The starting design was an 82-residue minibinder that laid its third and fourth helices against a mostly helical patch of its target, a carboxymuconolactone decarboxylase-like domain-containing protein from Pseudomonadota. All structures and binding effects described here were computed, and none was measured in an experiment.

Target sequence: MPNLNAALNQGLDAGLTISETREILVQLYAYVGFPRSLNALNELMTVVQARQQRGIEDAPGREPSQAIPVGDELLAAGTANQTKISGAPVKGPVFEFAPVINQFLQTHLFGDIFERDNLDWQSRELATVGALAATPGVEPQLRAHMAASLRVGLSAAQLGEVTEQLKKHEDAQTAERANAALKEVLAASKK

Starting binder: SVEEEARALREFIERVEPLMDEETREELREVLEEPRSASEYRALRAILKVYFPNEEPLSPEELRALRGTLREYRDRLREKHQ

Structure prediction before any mutation:
């Protein structure tokens, strides 16, 4: 928790709103699970309270401007979000084997979460890349989200900054895996 | 109602159809033959709002993705209605 505490303070000092920071941690469960996301949200609550006690006024940010669709509309919007950010409909043998996992991705990650407009897609993808880069064994997903990041307008330099932060705050192997993924994605996007 | 949702979809299409290329308009016309219920009309409008949230022109890559989305939804409705 001390590393998370410092990172949350640094983000708020740099101008992230409370709403944006909270939204990042809310979406995090899709990549690291509910227990870690809940712990992170408890830490943010503590950080904000401590800053308030010291007289720091953090910007509250905004709430989503519209209600989230439900039912068939949610599935359709989420599937469209998934296709748009991926560049094509998402298909593959694993989704034929377990179609329900793609339905969960479409309705929940790309629907319930991505339909909330209080955090832009660039910020969502950058947070996702950071979470995946820190997780060994998910390089296919890391590469997919690095490609999605470029598609939503992040630059190669911005993605390279993530790998530099991993080198500084994690270990060389984690940074090297992330750099290798980024090189592969950049080589493919130039074609 | 079905009629209200069909009208809402038509009105949105009138605003965004000029922002499409002809290939995308053809795909849209094909999928428009498929909705049968209010929820299906709402879903198709939701798809279009994903691509035209500000009702602005799309890049060629975005138009290609939109055609893929429309084709996939058309196929899903055809299968559902069998």
């Amino acid at each position: 928790m001390p590393n998370l505490n410092a990172a949350l303070n640094q983000g708020l000092d740099a101008g992230l709103t409370i709403s944006e920071t909270r939204e990042i941690l809310v979406q995090l469960y899709a990549y690291v699970g509910f227990p870690r996301s809940l712990n992170a949200l408890n830490e943010l609550m503590t950080v904000v309270q401590a800053r308030q006690q010291r007289g720091i006024e953090d910007a509250p940010g905004r709430e989503p401007s519209q209600a989230i669709p439900v039912g068939d509309e949610l599935l359709a919007a989420g599937t469209a979000n998934q296709t748009k950010i991926s560049g094509a409909p998402v298909k593959g043998p694993v989704f034929e084997f377990a179609p329900v996992i793609n339905q969960f991705l479409q309705t929940h990650l790309f629907g319930d979460i991505f339909e909330r407009d209080n955090l832009d897609w660039q910020s969502r993808e950058l947070a996702t890349v950071g979470a995946l880069a820190a997780t060994p064994g998910v390089e296919p997903q890391l590469r997919a989200h690095m490609a999605a990041s470029l598609r939503v307008g992040l630059s190669a330099a911005q993605l390279g900054e993530v790998t530099e932060q991993l080198k500084k705050h994690e270990d060389a192997q984690t940074a090297e895996r992330a750099n290798a993924a980024l090189k592969e994605v950049l080589a493919a996007s130039k074609k | 109602s079905v009629e209200e949702e069909a009208r809402a979809l038509r009105e949105f299409i009138e605003r965004v159809e000029p922002l499409m290329d002809e290939e995308t308009r053809e795909e849209l016309r094909e999928v428009l033959e498929e909705p049968r219920s209010a929820s299906e009309y709402r879903a198709l409008r939701a798809i279009l709002k994903v691509y035209f949230p500000n009702e602005e022109p799309l890049s060629p890559e975005e138009l290609r993705a939109l055609r893929g989305t429309l084709r996939e939804y058309r196929d899903r409705l055809r299968e559902k209605h069998q």

On the binder's helix 3, S39 hydrogen-bonded to target D72, R42 formed a salt bridge with target E73, and I47 rested on target A76 and A80. Binder V50 sat against target A77, A80 and N81 and made a backbone hydrogen bond to target K84, which also had binder Y51 lying against it. On helix 4, E61 paired with target R151, T69 met target A80, and R76 leaned on target L75. Every substitution below was made in the binder and compared with the incumbent, meaning the best design up to that point.

E62N in the binder gave a likely improvement in predicted binding over the starting design. This helix 4 residue only grazed target K84, whether as glutamate or as asparagine. Removing a negative charge near a lysine is not an obvious gain, and the contacts did not explain the result. E62N was carried forward.

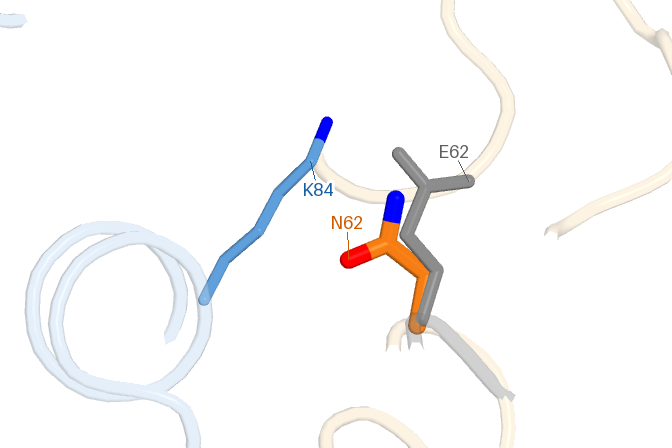
The E62N site beside target K84, with the old side chain in gray, the new one in orange and the target residue in blue. Each close-up shows one of several predicted models, with close polar atoms joined by dashes; the description keeps to bonds found in a majority of the models.

Introducing Y51L was predicted to lower binding sharply. The tyrosine on helix 3 had lain against target K84, and with leucine the binder could no longer be placed reliably. An aromatic ring offers a broad face to the long side chain of a lysine, which a shorter, branched leucine probably could not match. Y51 stayed.

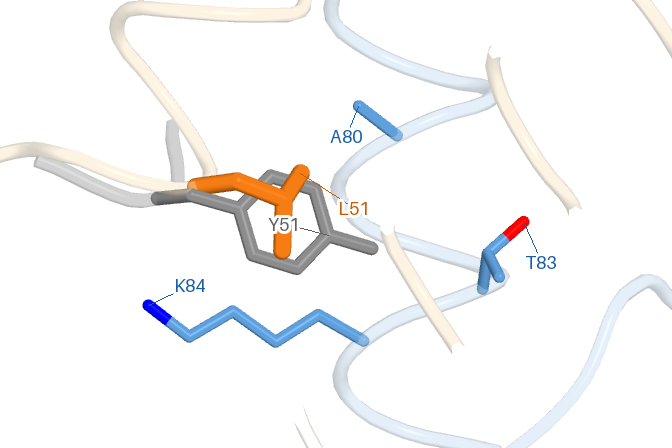
Y51L, shown with target A80, T83 and K84.

According to the prediction, the A65R mutant bound far worse than the incumbent. The alanine on helix 4 had brushed target T83, K84 and G87, while the arginine version had no trustworthy bound arrangement. Light contact need not mean spare room: arginine may have been too bulky here, and it would also have brought positive charge near target K84 and R151. The alanine was kept.

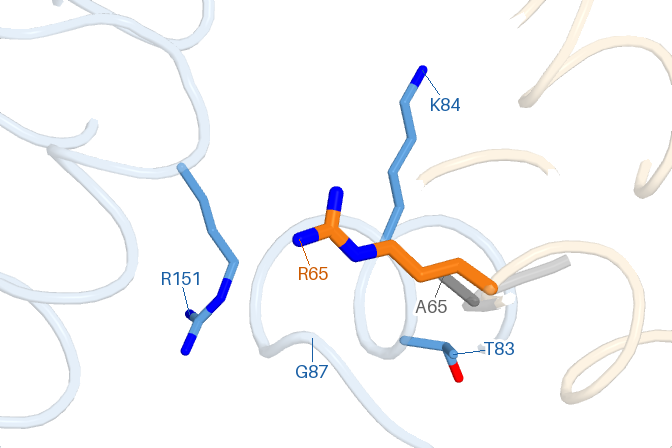
A65R among target T83, K84, G87 and R151.

R42K came out as a likely poorer binder than the incumbent in the prediction. Like the arginine, the lysine on helix 3 formed a salt bridge with target E73, and it lay against that glutamate as well, so no lost contact accounted for the drop. Arginine's flat guanidinium group may simply have offered the carboxylate better hydrogen-bonding geometry. R42 remained.

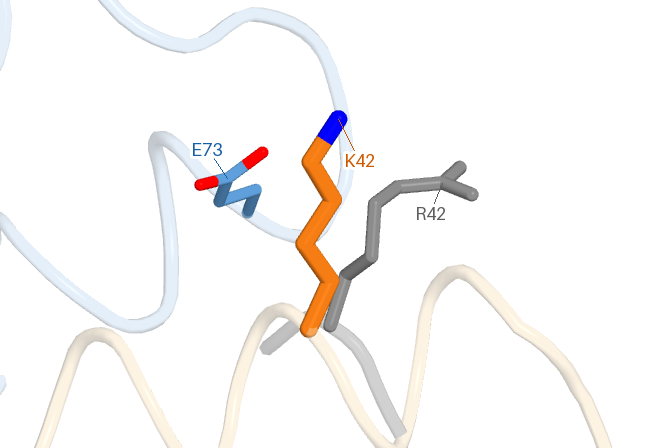
R42K opposite target E73.

Introducing A43G raised predicted binding. The alanine on helix 3 had made glancing contact with target D72, E73 and A76, and the glycine still skimmed E73 and A76. Elsewhere, binder Y73 on helix 4 now settled onto target A76. Glycine usually costs a helix some stability, but losing the methyl group may have let the binder seat itself a little differently. E62N+A43G became the incumbent.

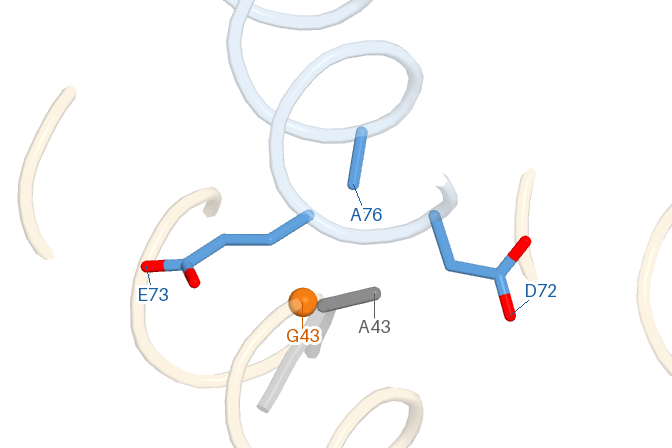
A43G, shown with target D72, E73 and A76.

The Y51R mutant was predicted to bind much worse than this incumbent. By now the tyrosine both lay against target K84 and hydrogen-bonded to its backbone. With arginine, no dependable complex emerged. Placing a positive charge beside a lysine could have hurt, but the neutral leucine had also done badly, which pointed to loss of the tyrosine itself. The substitution was dropped.

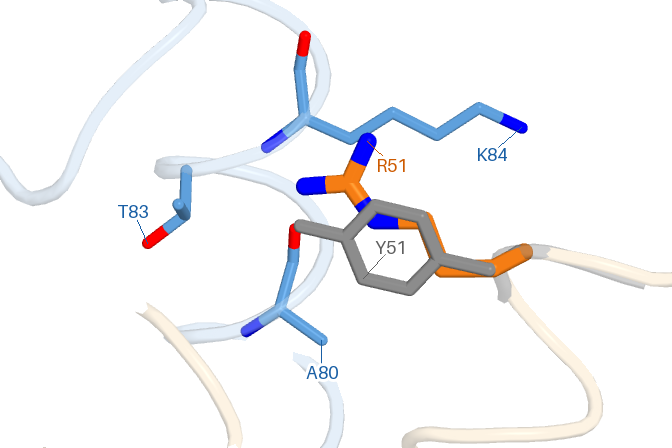
Y51R laid onto the earlier design's pose, with target A80, T83 and K84.

R42M in the binder meant a far poorer predicted binder than the incumbent. The arginine had rested against target E73 while forming its salt bridge, and the methionine mutant's position on the target was uncertain. Methionine keeps a long, flexible chain but has no charge, so side-chain length alone was apparently not enough. The incumbent stood.

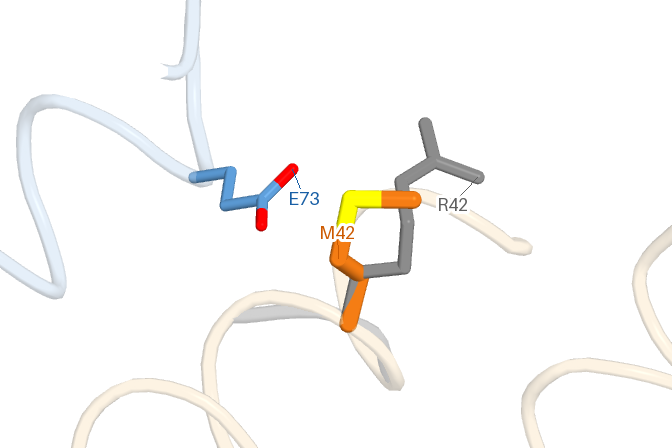
R42M superimposed on the earlier design's pose, next to target E73.

Introducing E40D left predicted binding about where it was. The glutamate on helix 3 sat close to target D72, a pairing of like charges, whereas the shorter aspartate made no consistent contact with the target. Drawing an acid away from another acid might sound helpful, but the repulsion seemed to have cost little to begin with. E40D was not carried forward.

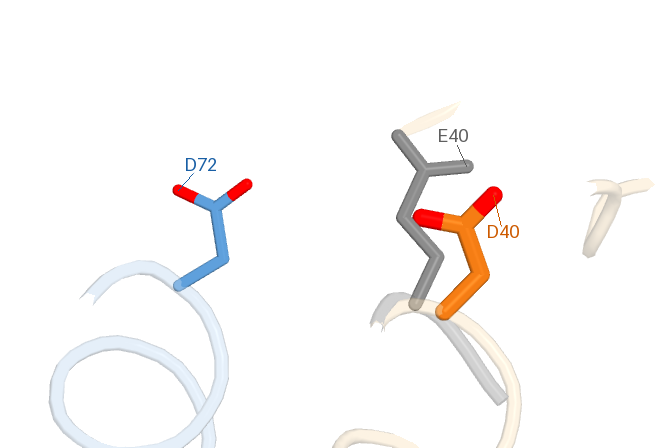
E40D near target D72.

By the prediction, the V50N mutant bound far worse than the incumbent. The valine on helix 3 had nestled against target A80, N81 and K84, with a backbone hydrogen bond to K84, and the mutant found no convincing way to sit. Asparagine is similar in size but polar, and burying its amide without suitable partners would probably have been costly. V50 was retained.

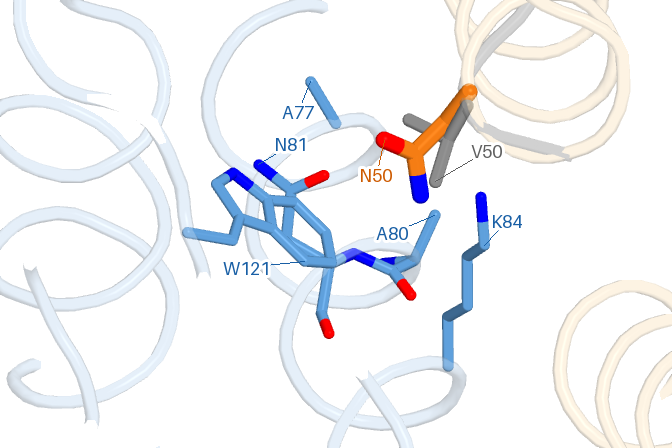
V50N laid onto the earlier design's pose, with target A77, A80, N81, K84 and W121.

Y51Q gave what was computed to be a much poorer binder than the incumbent. The tyrosine's packing and hydrogen bond at target K84 gave way to a complex too uncertain to interpret. Glutamine can donate a hydrogen bond, so that ability without the ring and its reach did not appear sufficient. The tyrosine stayed in place.

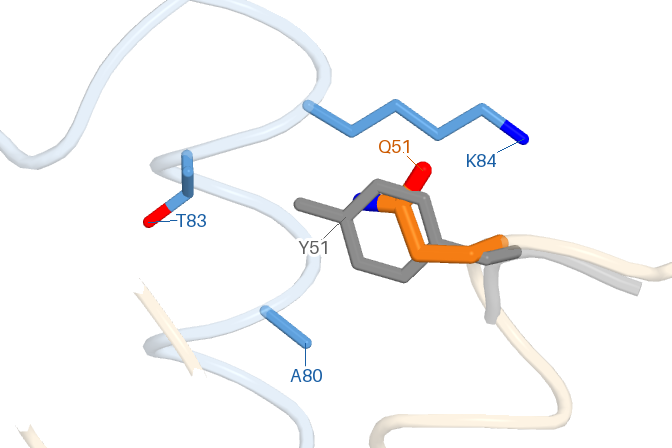
Y51Q beside target A80, T83 and K84.

Introducing Y73K caused a large fall in predicted binding. This was the helix 4 tyrosine that had come to rest on target A76 after A43G, and without it the binder had no well-defined placement. A plausible reading is that the ring covered the alanine's methyl group in a way that a flexible, charged lysine could not. Y73 was kept.

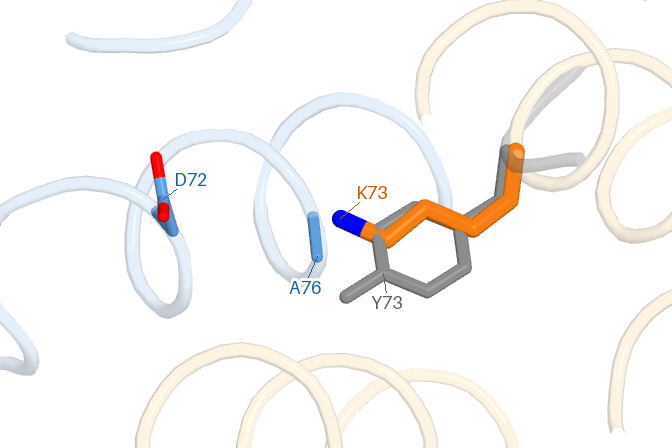
Y73K superimposed on the earlier design's pose, with target D72 and A76.

According to the prediction, the Y51D mutant bound much more weakly than the incumbent. In place of the tyrosine's contacts with target K84, one might have expected a salt bridge to that lysine, but no reliable bound structure was obtained. Aspartate is short and has no ring, and a complementary charge evidently did not make up for what the tyrosine supplied. The incumbent was unchanged.

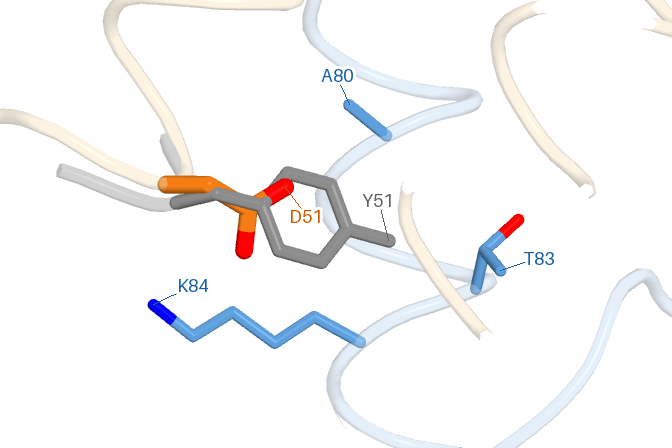
Y51D, shown with target A80, T83 and K84.

R42E in the binder was likely far poorer than the incumbent, going by the prediction. The glutamate still lay against target E73, as the arginine had, but the salt bridge had become an encounter between negative charges. Together with the lysine and methionine results, this suggested that the position needed a positive charge, preferably in arginine's shape. R42E was discarded.

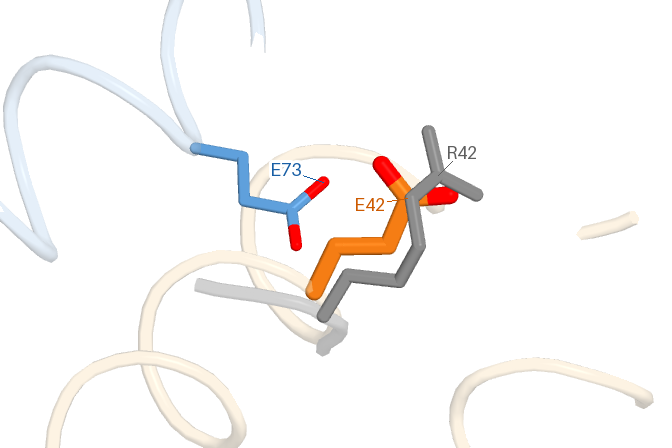
R42E opposite target E73.

Introducing R76Y was predicted to strengthen binding. In the incumbent, this helix 4 arginine leaned on target L75 and hydrogen-bonded to target T79. The tyrosine gave up the T79 bond, kept the L75 contact, and both lay against target D72 and hydrogen-bonded to it. Packing also appeared elsewhere, between binder A46 and target A77, binder Y51 and target A80, and binder E72 and target P89. A ring beside the leucine and a hydroxyl for the aspartate seemed a good match, although the wider adjustment may have contributed too. R76Y joined the incumbent.

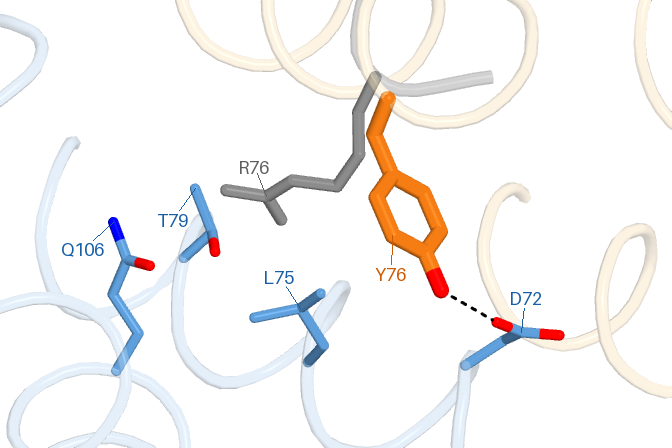
R76Y among target D72, L75, T79 and Q106.

The S39H mutant was computed to bind far worse than the new incumbent. The serine on helix 3 had hydrogen-bonded to target D72, while the histidine made only faint contact with target D72 and E73. Binder A46 also lost its packing against target A77. The larger ring probably could not reproduce the short hydrogen-bonding reach of serine and may have nudged the helix away. S39 stayed.

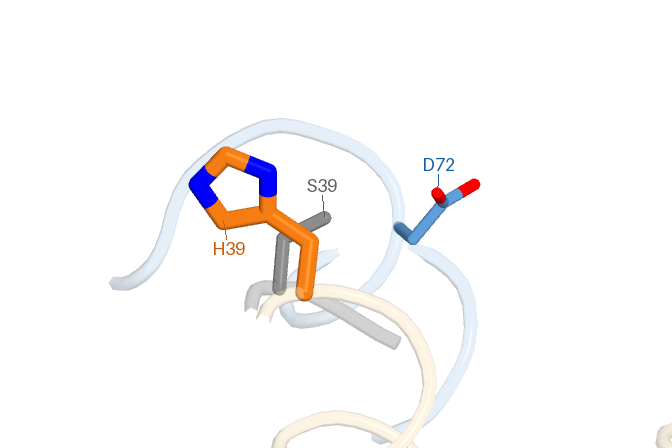
S39H beside target D72.

The best design overall was E62N+A43G+R76Y, which was predicted to bind far better than the starting design and had a confidently modelled interface.

Final binder: SVEEEARALREFIERVEPLMDEETREELREVLEEPRSASEYRGLRAILKVYFPNEEPLSPENLRALRGTLREYRDYLREKHQ

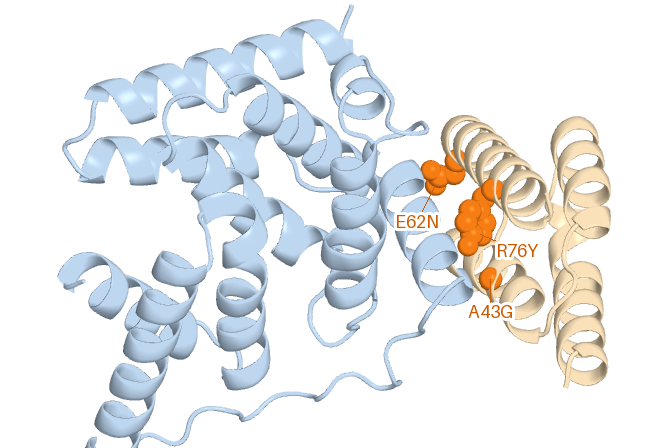
The whole final complex, with the target in pale blue, the binder in pale orange and the positions changed by E62N+A43G+R76Y as orange spheres.

Taken together, the predictions favored a binder that covered the target's small nonpolar residues A76, A77 and A80 and met the charged residues on either side with well-fitted partners. In the middle, binder A46, I47, V50, T69 and Y73 supplied the cover. Of these, only V50 and Y73 were varied, and the results favored a compact hydrophobic residue at 50 and an aromatic ring at 73. Beside target K84, binder position 51 strongly preferred tyrosine to leucine, arginine, glutamine or aspartate.

At the acidic end of the site, the predictions favored arginine at binder position 42 for target E73, a small hydrogen-bond donor such as serine at 39 for target D72, and tyrosine at 76 to span target D72 and L75. Glycine was preferred to alanine at binder position 43, and asparagine to glutamate at 62, the latter for no clear structural reason. The final model also had salt bridges from binder E61, E72 and K80 to target R151, K91 and D72, respectively, though no substitution tested their importance.

The binder changes to avoid, on this computed evidence, were bulky residues at 39 or 65, a polar amide at 50, loss of the tyrosine at 51 or 73, and removal or reversal of the positive charge at 42.